# Single-residue edits to a minibinder against a beta-lactamase hydrolase-like protein

Target sequence: MPPIDIDTLNLPQQGHPLAGVVTAGQPSASQFSAIKAAGVSKVINLRPATEDAGFDEAAVVQGLGMEYQVIPVAGPGDLSMNTAKALDKALYEAGDAGVLIHCASSNRVGALLALRAAWCQGASDKAALALGEAGGLTKMMPMVQQMLAEHKKE

Starting binder sequence: NSNMTPDEIVEKIKKEFREVLEFLKRMYKHLTPGTILYIVRWFLRSAREELKDEKKLKKLIREIIKELKKNLPALAKEFEEIEKEFLS

Computed backbone of the complex, before any changes:
């Protein structure tokens, strides 16, 4: 995993939970050039197209030569095995590339990272929740905890 | 559950710790060092919420830190600082 120069970035709700991965809330349009310069080459946006960031993010990201992927998580109903697996696949396909994963406030990013850790990487519920919090999981913590507990019953 | 004795809570926490440790060992190269330390702090805070017997809690913290230092020696100094934080 190539290093990301995290100290050059001041993203909203910025986290660095995984090697080669930065987590954040919504960057401004002007912040993407610094994101590229820090070593990011792929952006994964969890915001669905119906959430207006105020600019054409795909055009900004791709215009800087970064790969752009949307894994839409509009609300709790989109926190699922399917989106956890989609994130897991996206991170696997990124290989050694530096990755930014973002939503509005990184809360959904942290939630999905927790689900991925538990459901795709074999983390215990406590390790998954802690990893999710390192990635921005805050207000959605009780819901994610319940989802992890209910999954174990199946 | 809320009706557990302190000794039963200790055994529950020890079981949970073994699971966390196995995850940290498996994922060591994929987690940032900061995330590893964050997971450890998170776990110890959770243990403090569950186990109100201060003597048993302090003993358990020392045992957990000893196992962390044994299994993840590159972070031993950082684990010692976490131990001081939680035993103070």
């Amino acid at each position: 995993m190539p290093p990301i120069d995290i100290d050059t970035l001041n993203l909203p709700q910025q986290g660095h939970p995984l090697a080669g991965v930065v987590t954040a809330g919504q960057p401004s349009a002007s912040q993407f050039s610094a994101i590229k310069a820090a070593g990011v080459s792929k952006v994964i946006n969890l915001r669905p197209a119906t959430e207006d960031a105020g600019f054409d993010e795909a055009a900004v990201v791709q215009g800087l030569g970064m790969e752009y992927q949307v894994i839409p998580v509009a609300g709790p109903g989109d926190l699922s095995m399917n989106t956890a697996k989609a994130l897991d696949k996206a991170l696997y396909e990124a290989g050694d590339a530096g990755v930014l994963i973002h939503c509005a406030s990184s809360n959904r990013v942290g939630a999905l990272l927790a689900l991925r850790a538990a459901w795709c990487q074999g983390a215990s519920d406590k390790a998954a929740l802690a990893l999710g919090e390192a990635g921005g999981l805050t207000k959605m913590m009780p819901m994610v905890q319940q989802m992890l507990a209910e999954h174990k019953k199946e | 559950n809320s009706n557990m004795t302190p000794d039963e809570i200790v055994e529950k926490i020890k079981k949970e710790f073994r699971e966390v440790l196995e995850f940290l060992k498996r994922m060591y190269k994929h987690l940032t060092p900061g995330t590893i330390l964050y997971i450890v702090r998170w776990f110890l805070r959770s243990a403090r919420e569950e186990l109100k017997d201060e003597k048993k809690l302090k003993k358990l913290i020392r045992e957990i830190i000893k196992e962390l230092k044994k299994n993840l020696p590159a972070l031993a100094k950082e684990f010692e600082e976490i131990e001081k934080e939680f035993l103070s």

The target is the beta-lactamase hydrolase-like protein phosphatase-like domain-containing protein from Gammaproteobacteria. The site combines a target loop, H16 to A19, with a largely helical stretch, Q121 to A134, where small alanines lie near the charged K126 and E133. The 88-residue binder meets it with its first two helices and the loop between them.

All structures and outcomes described here are predictions, and none comes from measurement. Each variant makes one edit to the incumbent, the best design so far, and is compared with it. Only favorable edits are carried forward.

## I39W

I39W, in binder helix 2, is computed to be strongly unfavorable. The isoleucine rests against target A130, whereas the tryptophan variant cannot be placed reliably on the target. The likely cause is that an indole is too bulky for this closely fitted spot.

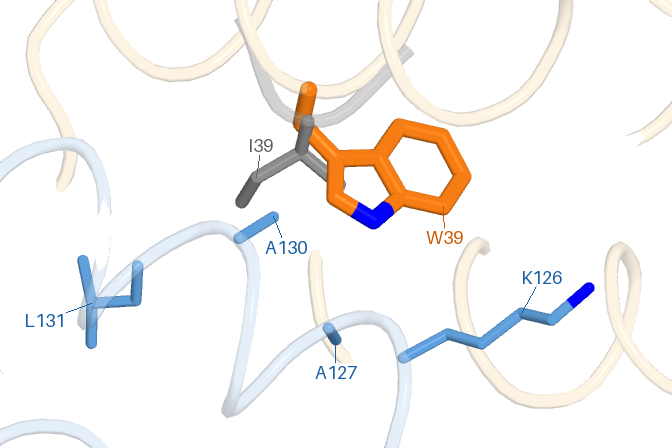
I39W beside target K126, A127, A130 and L131, with the old side chain in gray, the new one in orange and target residues in blue. Dashes in these pictures mark polar contacts in a single prediction; the text counts only contacts that most of the models share.

## F43H

In helix 2, F43H is computed to be neutral. The phenylalanine lies against target K126, and the histidine has no persistent partner, which suggests that this contact contributes little.

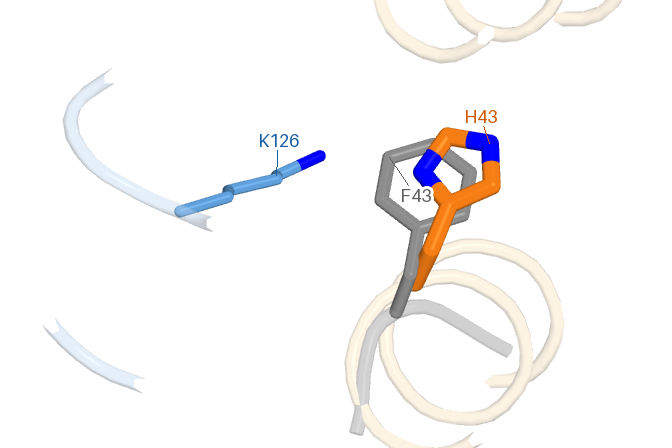
F43H shown with target K126.

## E16I

The helix 1 edit E16I is computed to be unfavorable. Isoleucine still touches target K126 but cannot replace the glutamate's salt bridge to it, and binder E50 loses its own bridge to that lysine. The lost charge pairing appears to outweigh a new contact between binder I39 and target A127.

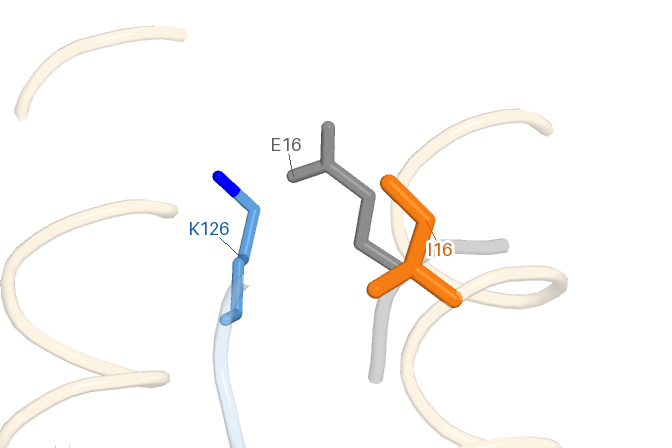
E16I shown with target K126.

## E16L on the starting design

Leucine at the same position, E16L, is computed to be strongly unfavorable. Again the side chain touches target K126 while both salt bridges disappear, and binder Y38 also loses contact with target A134. Hydrophobic contact seems a poor substitute for charge here, though the contacts do not clearly explain why leucine fares worse than isoleucine.

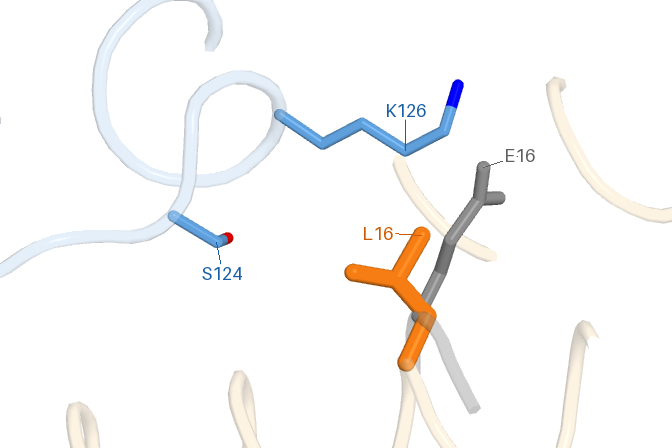
E16L near target S124 and K126.

## Y38H

Y38H, in helix 2, is computed to be favorable, and this variant becomes the incumbent. The tyrosine lies across target A130, E133 and A134 and hydrogen-bonds to E133. Histidine gives up A134, keeps the other interactions and adds a hydrogen bond to the backbone of A130.

Elsewhere, binder T32, T35 and I39 gain contact with target P17, L131 and A127, respectively, while binder E16 retains only its salt bridge to target K126. The smaller polar ring may let the helix and preceding loop settle closer to the target.

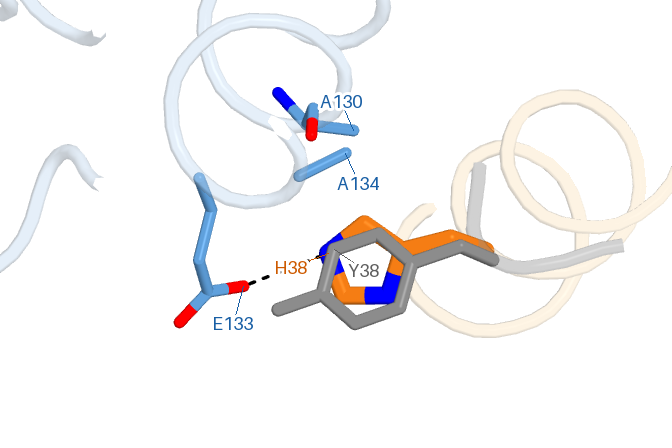
Y38H alongside target A130, E133 and A134.

## H30V

At the end of helix 1, H30V is computed to make no appreciable difference. Both residues form a hydrogen bond with target A19 through backbone atoms alone, which probably explains why the side chain can change.

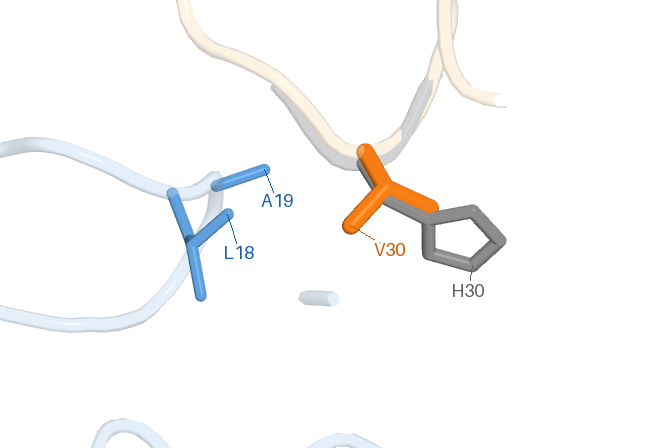
H30V next to target L18 and A19.

## E19H

The computed effect of E19H, in helix 1, is neutral. The glutamate only grazes target S124 and the histidine makes no lasting contact, so little seems to be at stake at this edge of the interface.

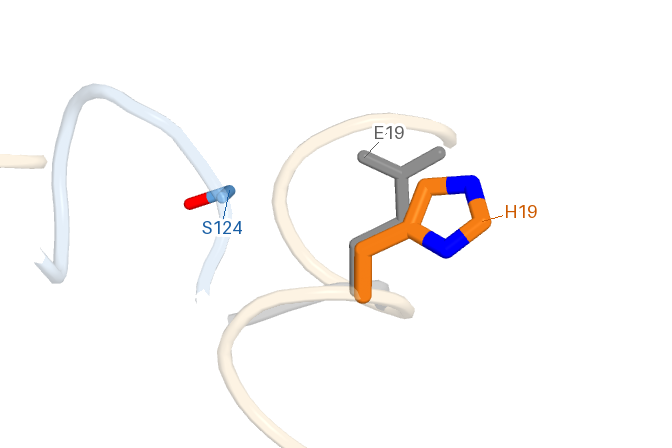
E19H shown with target S124.

## F23L

F23L, in helix 1, is computed to be unfavorable by a large margin. The phenylalanine covers target A123 and A127, but leucine reaches only A123. Because alanines project so little, the binder presumably needs a large side chain to fill the space above them.

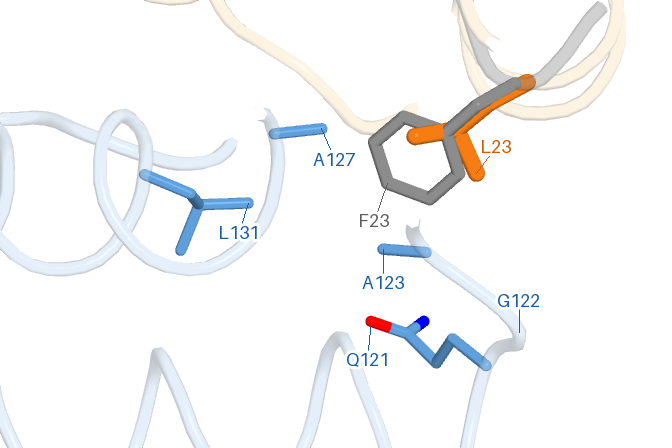
F23L among target Q121, G122, A123, A127 and L131.

## F43L

With F43L, the design is computed to be on a par with the incumbent. Leucine only brushes target K126, against which the phenylalanine rests, and binder E50 loses its salt bridge to that lysine. Neither interaction appears essential while binder E16 is present.

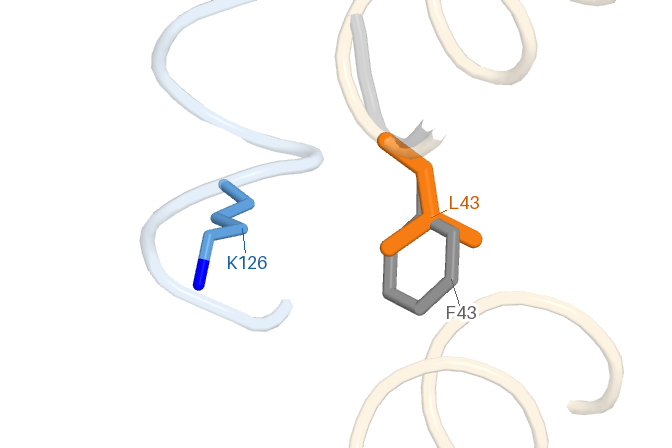
F43L shown with target K126.

## F23W

Enlarging the ring through F23W is computed to be neutral. Tryptophan keeps contact with target A123 and A127, reaches G122 and hydrogen-bonds to the backbone of Q121, with no net benefit. Taken with F23L, this suggests that what matters is an aromatic ring broad enough to span both alanines.

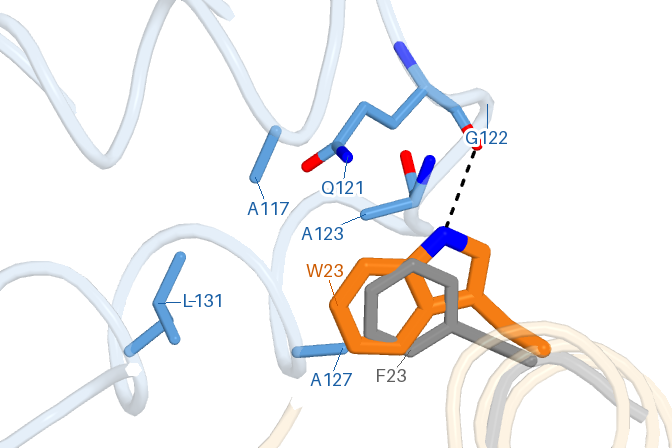
F23W among target A117, Q121, G122, A123, A127 and L131.

## F43E

F43E is computed to leave the design essentially unchanged. Glutamate preserves the contact with target K126 and adds a salt bridge to it. Binder F23 also gains contact with target Q121, and binder T32 a hydrogen bond to the backbone of target P17. Another acid may be redundant, since binder E16 and E50 already pair with the lysine.

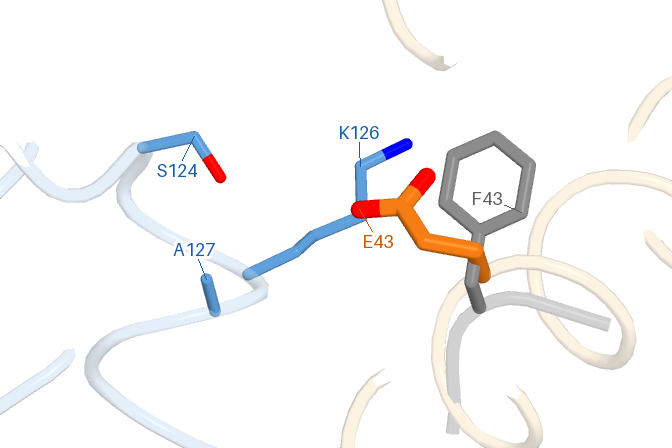
F43E near target S124, K126 and A127.

## L31R

In the binder's connecting loop, L31R is computed to be strongly unfavorable. The leucine makes only glancing contact with target P17, L18, A19 and L131, yet the arginine variant has no dependable bound arrangement. A long, charged side chain is probably hard to accommodate in these nonpolar surroundings. Light contact therefore need not mean that a position is free to vary.

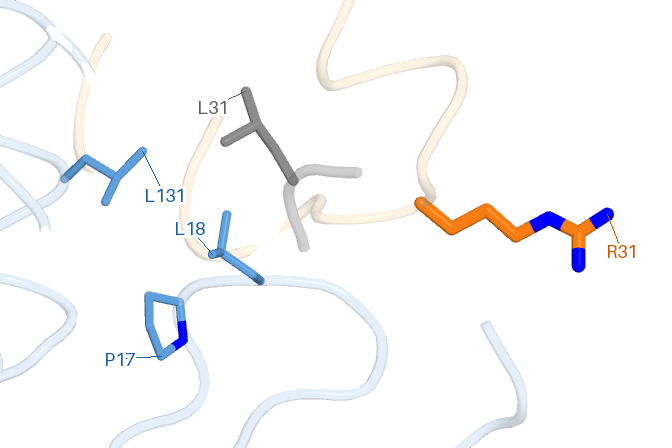
L31R, with the variant overlaid on the incumbent's pose, near target P17, L18 and L131.

## K14R

The conservative edit K14R, in helix 1, is computed to be neutral. Neither residue engages the target consistently, and the positive charge is preserved.

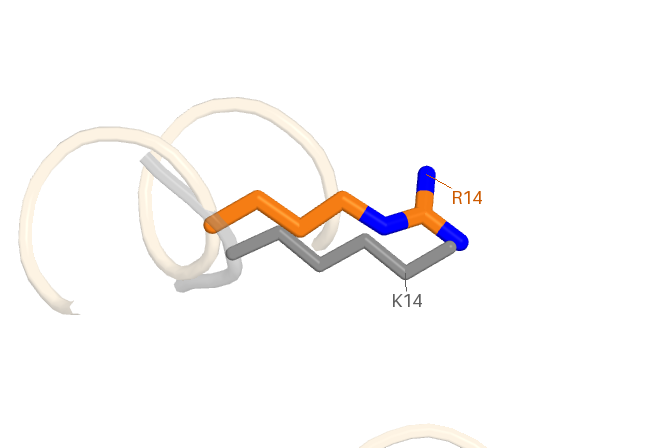
K14R, with no target residue close enough to be drawn.

## T32Y

T32Y, in the binder loop, is computed to be unfavorable. Threonine nestles against target H16, P17 and L18, hydrogen-bonds to the H16 backbone and shares a backbone-to-backbone hydrogen bond with P17. Tyrosine retains only a contact with H16, although binder T35 picks up a hydrogen bond to that residue's backbone. A small hydroxyl-bearing side chain seems to let the two loops meet more closely than a large ring does.

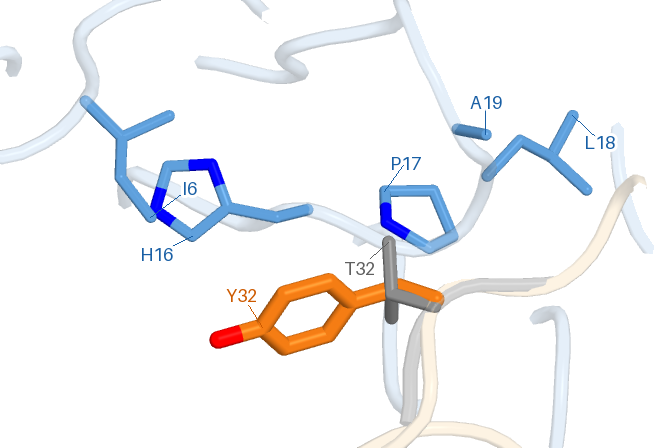
T32Y beside target I6, H16, P17, L18 and A19.

## E19L

E19L is computed to be neither favorable nor unfavorable. Like glutamate, leucine merely skims target S124. Together with E19H, this points to a peripheral position with little chemical preference.

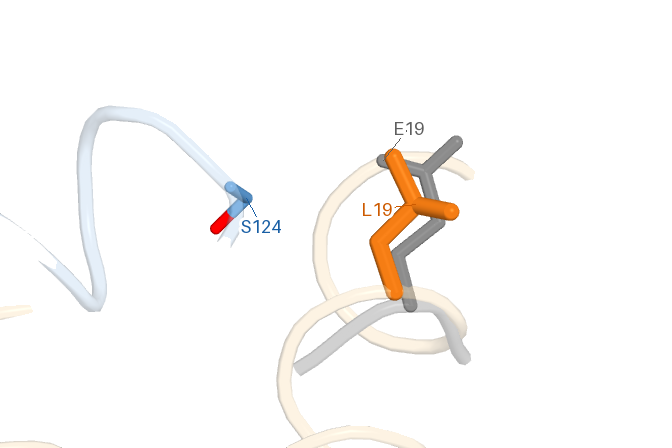
E19L shown with target S124.

## E16L on the Y38H background

Made in the incumbent carrying Y38H, E16L is computed to be unfavorable. The glutamate's salt bridge to target K126 is lost, and leucine finds no stable contact in its place. Binder F43 and E50 also disengage from the lysine. Every hydrophobic replacement tried at position 16 removes the E50 bridge as well, suggesting that E16 helps hold K126 in position for its other partners.

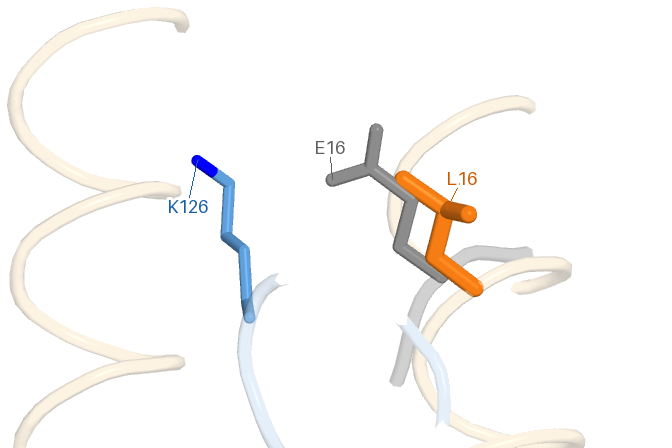
E16L shown with target K126.

## W42Y

In helix 2, W42Y is computed to be favorable and is carried forward into a new incumbent. Tyrosine lies against target K126, L129 and A130, just as tryptophan does, so the contacts do not explain the gain. A better fit of the smaller ring is one possibility.

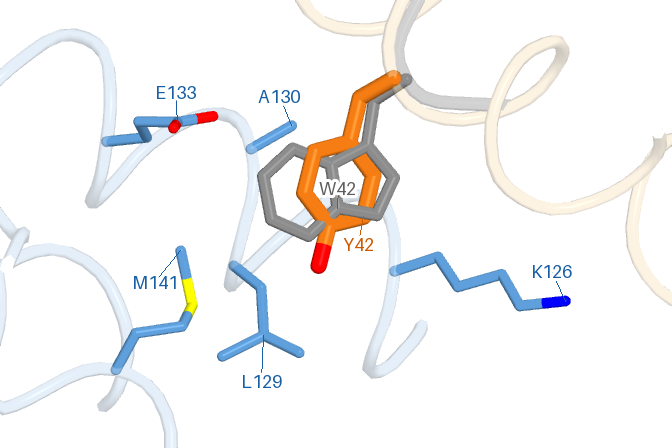
W42Y among target K126, L129, A130, E133 and M141.

## I39V

Shortening the side chain through I39V is computed to be neutral, so isoleucine stays. Both residues sit against target A127 and A130. Set beside I39W, this suggests that the position accepts a slightly smaller branched residue but has no room for a much larger one.

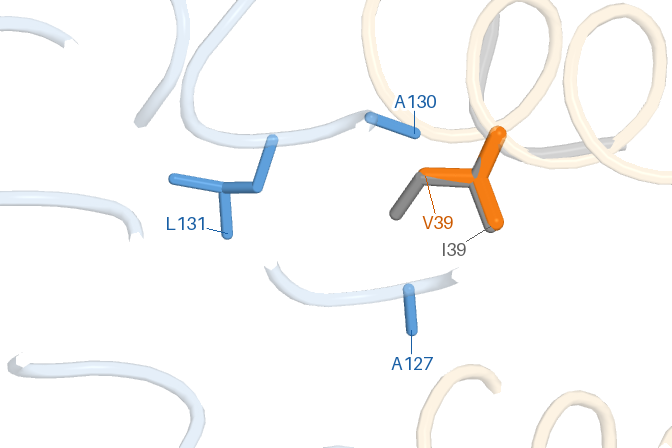
I39V beside target A127, A130 and L131.

## The design with Y38H and W42Y

Best overall sequence: NSNMTPDEIVEKIKKEFREVLEFLKRMYKHLTPGTILHIVRYFLRSAREELKDEKKLKKLIREIIKELKKNLPALAKEFEEIEKEFLS

This design differs from the start by Y38H and W42Y. It is computed to be far more favorable than the starting binder, and its interface is predicted with confidence.

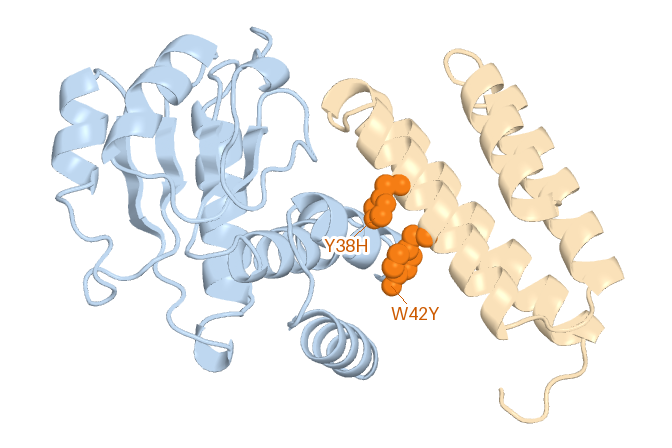
The whole final complex, with the target in pale blue, the binder in pale orange and the side chains changed by Y38H and W42Y as orange spheres.

## What the target wants from a binder

Over the target's alanine-rich surface, the predictions favor side chains of well-matched size. Binder position 23 calls for a broad aromatic ring spanning target A123 and A127, and position 39 for a compact branched residue, isoleucine or valine, against A127 and A130. Histidine is preferred to tyrosine at binder position 38, where it hydrogen-bonds to target E133, and tyrosine to tryptophan at position 42.

At target K126, they favor glutamate at binder position 16, accompanied in the final model by binder S46 and E50. Along the target loop, they favor nonpolar leucine at binder position 31 and small, hydrogen-bonding threonine at 32. Binder positions 14, 19, 30 and 43 tolerate the replacements tried, without gain.

For predicted binding, the binder changes to avoid are a hydrophobic residue in place of E16, a smaller aliphatic one in place of F23, a long charged one at L31, and a bulky ring at T32 or I39.